User: The target is a bacterial DUF3791 domain-containing protein: MKAHPVLLQRKYTRIISLFAQEKNISLGEALDKFMYSNTYLLMRKGIGDFHCLSDGYLVDELLIEYEQDKIISSHQ

The starting antibody Fv is: VH: QVQLQESGPGLVKPSETLSLTCTVSGFSVKSNDLHWVRQAPGKGLEWLGVIYKDGSTKYNTPFTSRLTISVDTSKNQFSLKLSSVTAADTAVYYCARMRSHRYDHWGQGTLVTVSS VL: EIVLTQSPDFQSVTPKEKVTITCRASQSVGAILHWYQQKPDQSPKLLIKHAFMLLSGIPSRFSGSGSGTDFTLTINSLEAEDAATYYCQQFDNGVVTFGQGTKLEIK

The two are predicted to dock like this:
Amino acid sequence: MKAHPVLLQRKYTRIISLFAQEKNISLGEALDKFMYSNTYLLMRKGIGDFHCLSDGYLVDELLIEYEQDKIISSHQ
Amino acid sequence: QVQLQESGPGLVKPSETLSLTCTVSGFSVKSNDLHWVRQAPGKGLEWLGVIYKDGSTKYNTPFTSRLTISVDTSKNQFSLKLSSVTAADTAVYYCARMRSHRYDHWGQGTLVTVSS
Amino acid sequence: EIVLTQSPDFQSVTPKEKVTITCRASQSVGAILHWYQQKPDQSPKLLIKHAFMLLSGIPSRFSGSGSGTDFTLTINSLEAEDAATYYCQQFDNGVVTFGQGTKLEIK
């Protein structure tokens, strides 16, 4: 299913804000981490309808990604 | 460090209740979704059920009449009771933590044998 | 309920060869499909999440692909330590389902 560009952009904004809150980091840092995340890559490319998953699921993916991958982290 | 450990009797008589406890460390049972999964000897993984962080449960359909999963927050433990067991319930029983709909940590597993 | 069917059930394989394991879902699971490795007498270990994303510490010879209903786990140059049983797993509406497993043994 093709995402409406405005609705998808609003979804990104909600996710970044929630992620910043849950991780207790600035919005600028949360934006930076989101933009380089595999979670964003999947959403942007529409892989597996990842952009259709709930905001909460996607925030949890970000929290896990930056918890589990710290040692091997790389920019995407 | 996240750890889960199953404990309980290794031998249970037919028609009795199988009872296991999972002791966790490195996280709180109160804040996580916690599952039981079993594996009969030489067979695949079979999901039994979950206790959610809000205390509610969901059981795999074949077990709804026999299975109870509960939590003891004061001991940081959760438990499984399976009533009216038969030889078909002989298996290795695992406790596991689910995050984002997949299991990130498992206990070592404990073999429970149902035999006269 | 979503049924996951793996193929093959068993394969005897030669080291350094390429191995392909498939998992087919009875209805679409999108990319919510995960692979576990279980070595003899051990607990399952999460290997690949979201069909293709390797967990930290997993050798790059492992890869995954697919979406929707048809998924593949590939071991590009098999090593002796890869002898294990492999399971796919999905989650739908509170229900967890595993494939029946694929056992790999070394020739």
């Amino acid at each position: 299913m093709k995402a409406h560009p405005v609705l998808l952009q609003r979804k990104y904004t909600r996710i970044i804000s929630l992620f910043a809150q849950e991780k207790n980091i600035s919005l600028g840092e949360a934006l930076d981490k989101f933009m380089y995340s595999n979670t964003y890559l999947l959403m942007r490319k529409g892989i597996g309808d990842f952009h259709c998953l709930s905001d909460g699921y996607l925030v949890d993916e970000l929290l896990i990604e930056y918890e589990q991958d710290k040692i091997i982290s790389s920019h995407q | 460090q996240v750890q889960l450990q199953e404990s309980g009797p290794g031998l249970v008589k037919p028609s009795e209740t199988l009872s296991l406890t999972c002791t966790v460390s490195g996280f709180s049972v109160k804040s996580n979704d916690l599952h039981w999964v079993r594996q009969a000897p030489g067979k695949g993984l079979e999901w039994l059920g979950v206790i959610y962080k809000d205390g509610s449960t969901k059981y795999n359909t074949p077990f709804t009449s026999r299975l109870t999963i509960s939590v003891d927050t004061s001991k940081n433990q959760f438990s499984l009771k399976l009533s009216s067991v038969t030889a078909a319930d002989t298996a290795v029983y695992y406790c596991a933590r689910m995050r984002s709909h997949r299991y990130d940590h498992w206990g070592q597993g404990t073999l429970v044998t149902v035999s006269s | 309920e979503i049924v996951l069917t793996q193929s093959p059930d068993f394969q005897s394989v030669t080291p350094k060869e390429k191995v392909t394991i498939t998992c087919r879902a009875s209805q679409s699971v999108g990319a919510i499909l995960h692979w576990y490795q279980q070595k003899p007498d051990q607990s399952p270990k999460l290997l690949i999440k979201h069909a293709f994303m390797l967990l930290s510490g997993i050798p790059s010879r492992f890869s995954g692909s697919g979406s929707g209903t048809d998924f593949t786990l590939t071991i590009n140059s098999l090593e002796a330590e890869d002898a294990a049983t492999y399971y796919c797993q999905q989650f739908d509406n509170g229900v967890v389902t595993f494939g029946q497993g694929t056992k790999l043994e070394i020739k």

Where do they meet?

Reply: The site is mostly helical, with an acidic stretch (Asp60, Glu61, Glu67) beside nonpolar and aromatic residues. All structures and outcomes here are computed predictions rather than measurements. Numbering is sequential along each chain, and residues without a VH or VL label are the target's.

In CDR-H3, VH Arg99 and VH Arg102 form salt bridges with Glu67 and Glu61, respectively, while VH Ser100 and VH His101 lie against Tyr57. In CDR-L1, VL Ile32 touches Leu53 and Tyr57. CDR-L2 covers Asn38, Leu42, Ile47 and Phe50.

User: What happens with VL Gly30 to Lys in CDR-L1 plus VL Ser56 to Arg in CDR-L2?

Reply: The model finds binding about as likely as before. VL Lys30 grazes Cys52 where glycine grazed Gly48, and VL Arg56 just reaches Asp69 where serine had no steady partner. Both seem peripheral, and the start remains the baseline.

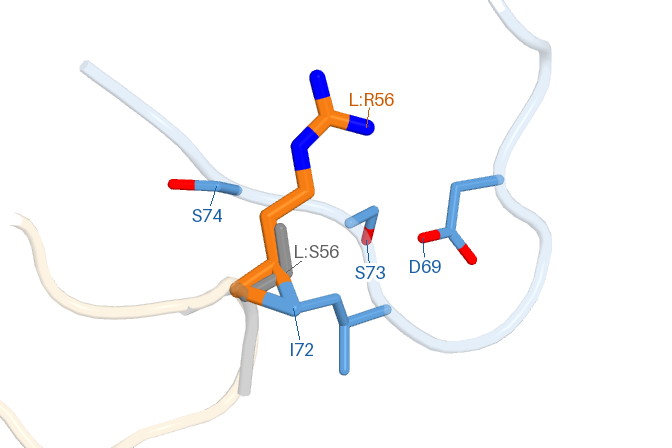
VL Ser56 to Arg near target Asp69, with the old binder laid onto the new pose (old side chain gray, new orange, target blue). Throughout, dashed lines are the polar contacts of just the one model drawn; the text counts only contacts that most of the models share.

User: And VH Arg99 to Lys?

Reply: Binding becomes far less likely, by the model. Arginine rests on Ile64 while pairing with Glu67, whereas the lysine candidate has no reliable pose. Positive charge alone appears insufficient, perhaps because lysine lacks arginine's reach and flat guanidinium group.

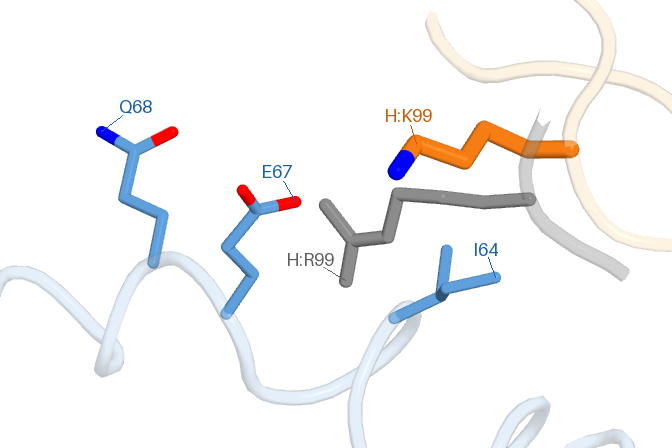
VH Arg99 to Lys beside target Ile64, Glu67 and Gln68.

User: What if VH Arg99 to Lys comes with the framework mutation VL Lys49 to Asn?

Reply: This candidate is also far less likely to bind, and the model cannot place it confidently. VL Lys49 only brushes Glu61 in the baseline, and losing the arginine could account for the result by itself.

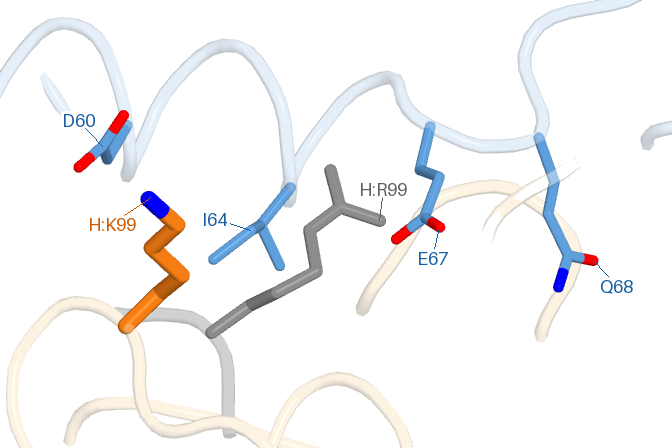
VH Arg99 to Lys near target Asp60, Ile64 and Glu67.

User: How about VH Ser100 to Glu with VL Gly30 to Glu?

Reply: The predicted chance of binding drops sharply. The serine hydrogen-bonds to Glu61 and the glycine skims Gly48, but no dependable pose emerges with the glutamates. This pair alone cannot separate their effects.

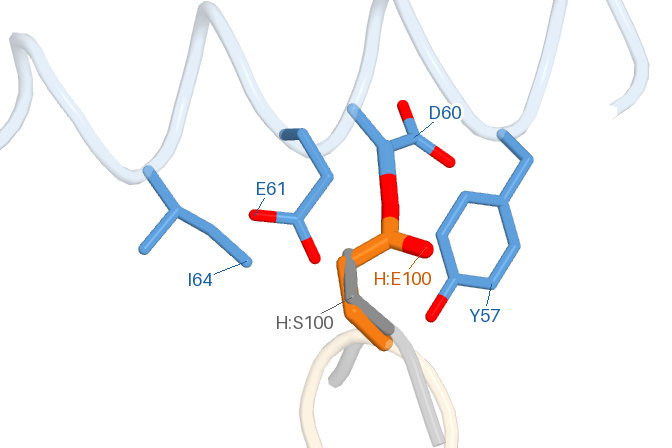
VH Ser100 to Glu among target Tyr57, Asp60, Glu61 and Ile64.

User: And VH Ser100 to Glu alone?

Reply: It is enough to make binding far less likely in the model, again without a settled pose. A small hydroxyl gives way to a longer, negative side chain beside Asp60 and Glu61, so repulsion and crowding are plausible causes.

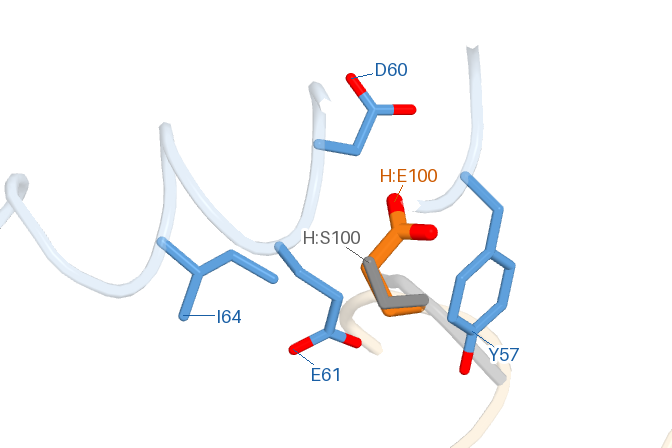
VH Ser100 to Glu beside target Asp60 and Glu61.

User: What does VL Ile32 to Leu do?

Reply: Modelled binding is about as likely as the baseline's. Both isomers contact Leu53 and Tyr57. The pose shifts, giving VH Ser100 extra contacts while CDR-L2 loses packing on Leu42 and Asn38, possibly an even trade.

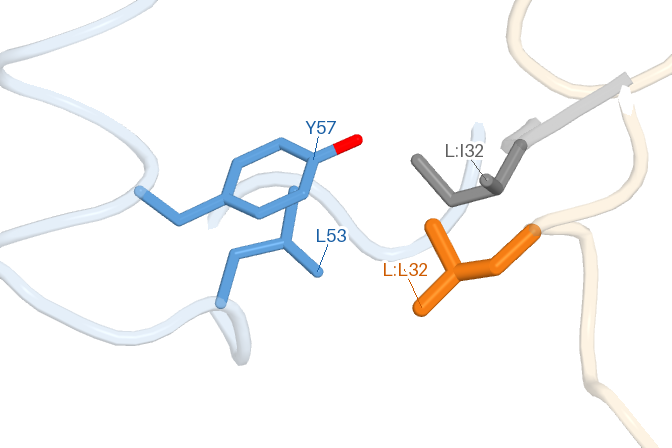
VL Ile32 to Leu against target Leu53 and Tyr57.

User: What about VH Ser100 to Thr with VH His101 to Trp?

Reply: This candidate is more likely to bind, by the model, and becomes the baseline. Threonine keeps serine's packing and backbone hydrogen bond to Tyr57. It lacks the hydrogen bond to Glu61 here, but nestles against Asp60, Glu61 and Ile64. Tryptophan lies on Tyr57 as histidine did, and VL His50 gains a hydrogen bond to Glu61. Fuller packing may explain the gain, though neither mutation can be credited alone.

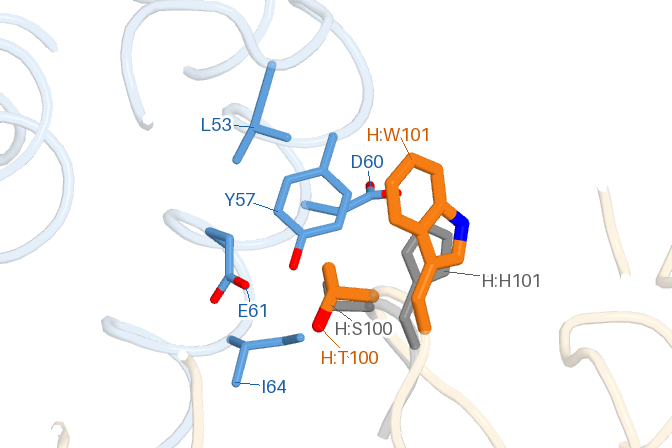
VH Ser100 to Thr and VH His101 to Trp with target Leu53, Tyr57, Asp60, Glu61 and Ile64.

User: And VL Phe52 to Leu, in CDR-L2?

Reply: The model rates binding more likely, so the leucine is carried forward. It touches Leu42 and Ile47 just as phenylalanine did. Elsewhere, Glu61 exchanges its hydrogen bond with VL His50 for one with VH Thr100 and gains a salt bridge to VL Lys49. The smaller side chain may let its neighbors settle closer.

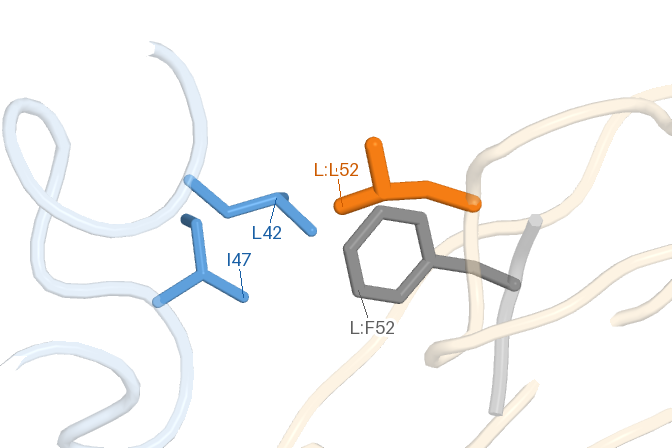
VL Phe52 to Leu against target Leu42 and Ile47.

User: What about its neighbor, VL Met53 to Ile?

Reply: Predicted binding becomes more likely, and this mutation joins the baseline. Both side chains sit on Asn38 and Leu42, so the contacts do not explain it. A stiffer, branched residue may cost less to hold in place.

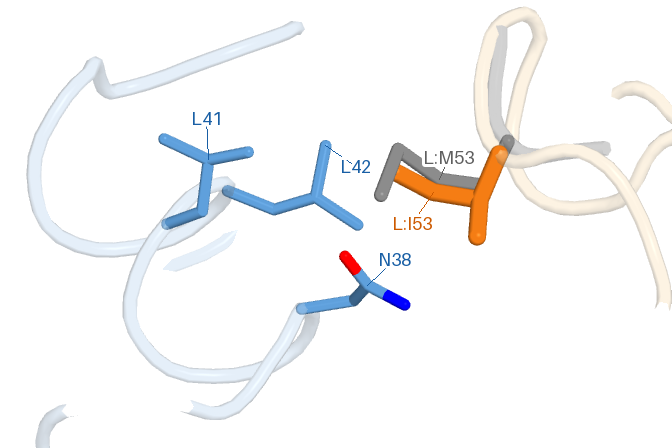
VL Met53 to Ile beside target Asn38, Leu41 and Leu42.

User: How does VL Lys49 to Tyr fare?

Reply: It leaves the modelled likelihood about level, so lysine stays. Tyrosine gives up the salt bridge to Glu61 and only skims that residue and Asn38. VL His50 regains its hydrogen bond to Glu61, which may compensate.

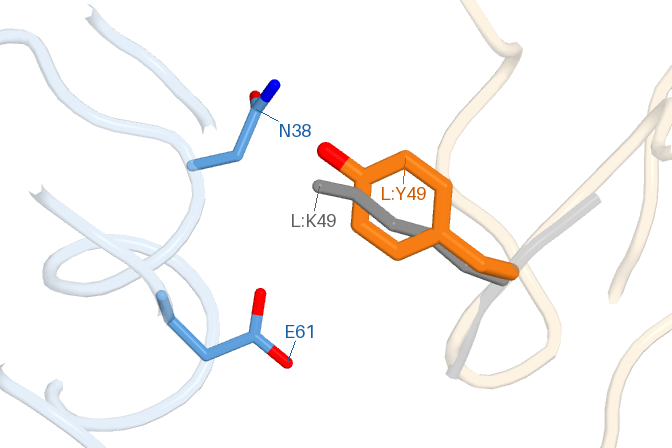
VL Lys49 to Tyr near target Asn38 and Glu61.

User: And VH Thr100 to Leu?

Reply: By the model, this candidate is far less likely to bind. Leucine touches the same residues but loses the hydrogen bond to Glu61. An earlier threonine candidate fares well without that bond, so nonpolar bulk against the acidic residues may matter too.

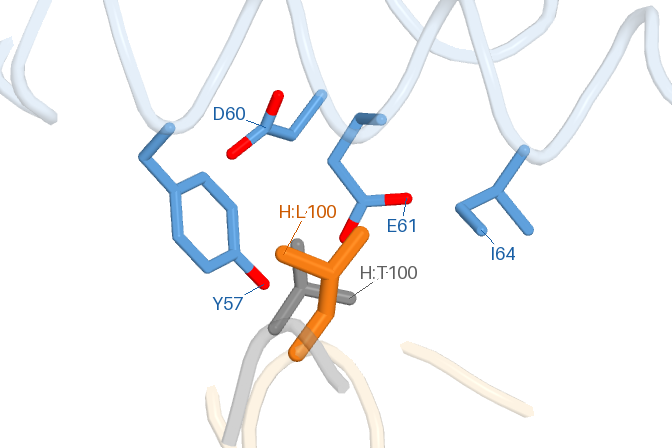
VH Thr100 to Leu among target Tyr57, Asp60, Glu61 and Ile64.

User: What comes of VH Trp101 to Asp?

Reply: The predicted odds of binding hardly move, and tryptophan stays. In the baseline it covers Leu53 and Tyr57. Aspartate keeps only Tyr57 but adds a hydrogen bond to it, perhaps offsetting the nearby like charge of Glu61 and some lost VH Thr100 contacts.

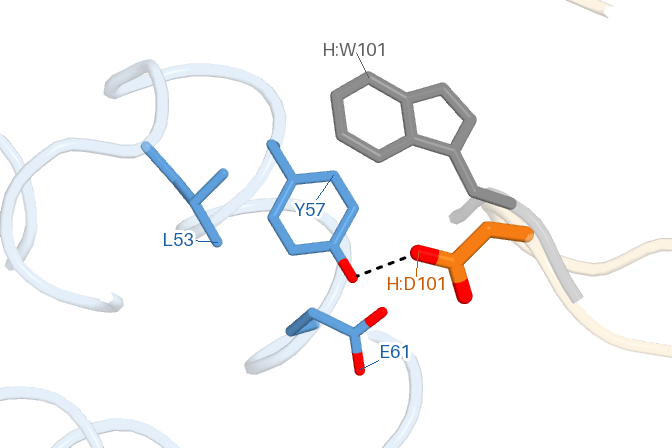
VH Trp101 to Asp near target Leu53, Tyr57 and Glu61.

User: What does VL Ile32 to Leu do on this baseline?

Reply: Binding is neither more nor less likely, by the model, so isoleucine remains. Either isomer rests on Leu53, although with leucine VH Trp101 loses its own contact there.

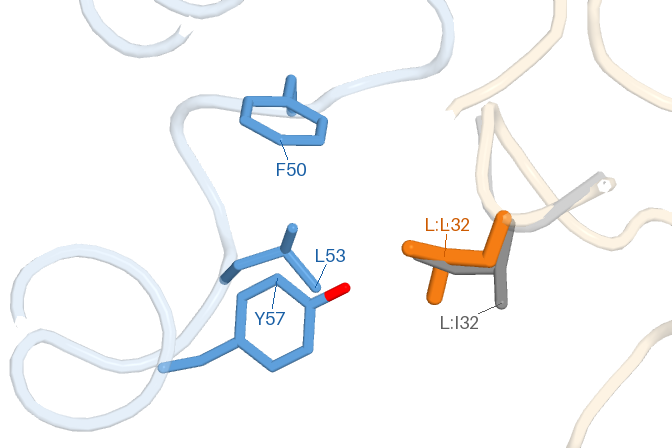
VL Ile32 to Leu beside target Phe50, Leu53 and Tyr57.

User: And VH Thr100 to Asp with VL His50 to Arg, in CDR-L2?

Reply: Together they make binding far less likely, and the model offers no trustworthy pose. The histidine fits against Leu42, Phe50 and Glu61 and hydrogen-bonds to Tyr57. Arginine may not fit there, and aspartate may repel the acids that threonine touches, but their effects cannot be separated.

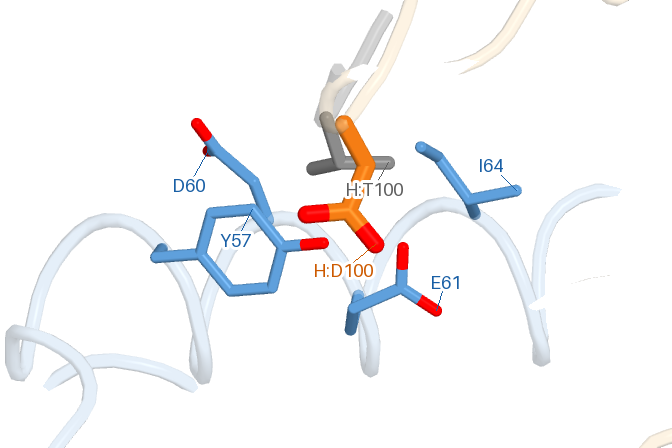
VH Thr100 to Asp, laid onto the baseline's pose, near target Tyr57, Asp60, Glu61 and Ile64.

User: How about VL Lys49 to Phe?

Reply: The model sees a similar chance of binding, and the baseline stands. As with tyrosine, the salt bridge to Glu61 goes while VL His50 picks up a hydrogen bond there, suggesting that the bridge is dispensable.

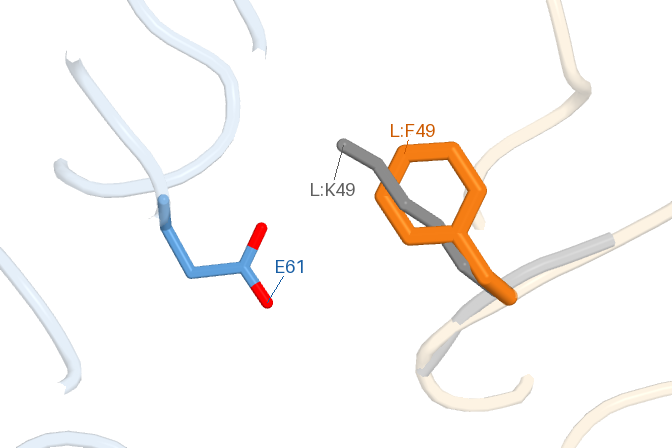
VL Lys49 to Phe near target Glu61.

User: What about VH Trp101 to Asn?

Reply: This one is less likely to bind, by the model. Asparagine keeps the Tyr57 contact and loses Leu53. Aspartate loses Leu53 too without penalty, so the difference may be the hydrogen bond to Tyr57, which asparagine does not make.

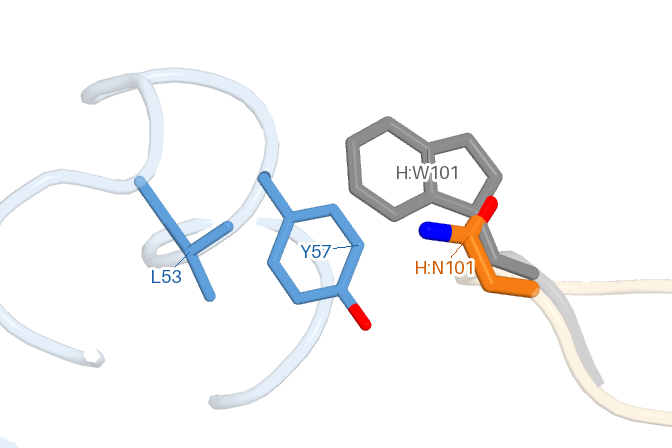
VH Trp101 to Asn beside target Leu53 and Tyr57.

User: And VH Arg99 to Tyr?

Reply: The modelled likelihood of binding falls steeply. Tyrosine still leans on Ile64 but cannot form the salt bridge to Glu67. Together with the lysine result, this suggests that both arginine's charge and its shape matter.

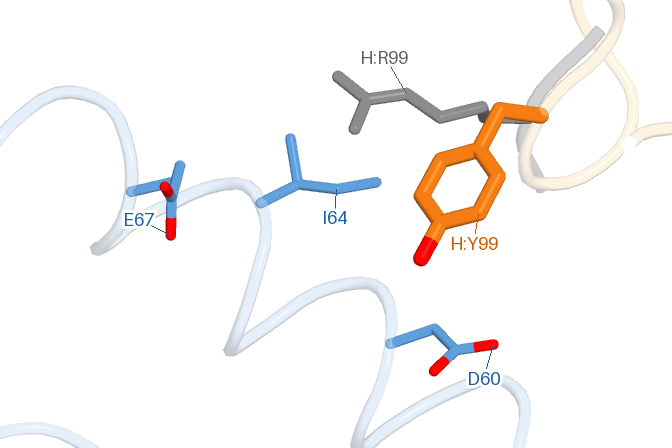
VH Arg99 to Tyr near target Asp60, Ile64 and Glu67.

User: Which candidate ranks highest overall?

Reply: The one combining VH Ser100 to Thr, VH His101 to Trp, VL Phe52 to Leu and VL Met53 to Ile. By the model it is far more likely to bind than the start, with a confidently predicted interface.

Its sequence is: VH: QVQLQESGPGLVKPSETLSLTCTVSGFSVKSNDLHWVRQAPGKGLEWLGVIYKDGSTKYNTPFTSRLTISVDTSKNQFSLKLSSVTAADTAVYYCARMRTWRYDHWGQGTLVTVSS VL: EIVLTQSPDFQSVTPKEKVTITCRASQSVGAILHWYQQKPDQSPKLLIKHALILLSGIPSRFSGSGSGTDFTLTINSLEAEDAATYYCQQFDNGVVTFGQGTKLEIK

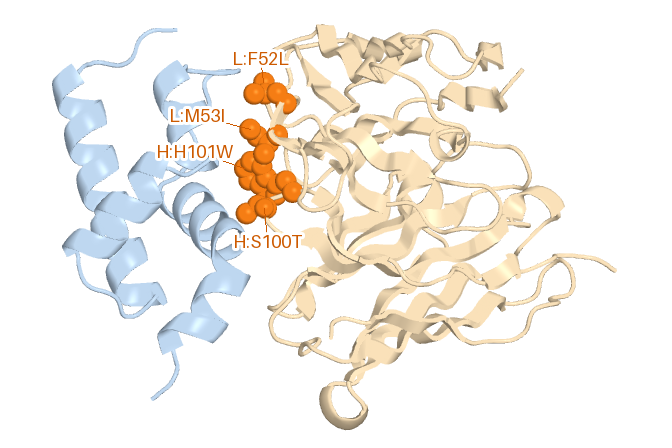
The whole complex, with the target pale blue, the binder pale orange and side chains that differ from the start as orange spheres.

User: So what does this target want from a binder?

Reply: Along the acidic stretch, the predictions favor VH Arg99 reaching Glu67 and a small hydroxyl residue, such as VH Thr100, tucked between Tyr57, Asp60, Glu61 and Ile64. VH Arg102 pairs with Glu61 and VL His50 bonds to Tyr57, though neither is varied alone. VH position 101 appears to need either broad packing or a hydrogen bond to Tyr57.

Over Asn38, Leu42 and Ile47, the model prefers the branched aliphatic side chains of VL Leu52 and VL Ile53. It tolerates leucine at VL position 32 and aromatic rings at VL position 49. It disfavors asparagine at VH position 101 and, most strongly, replacing VH Arg99 or putting an acidic or bulky residue at VH position 100.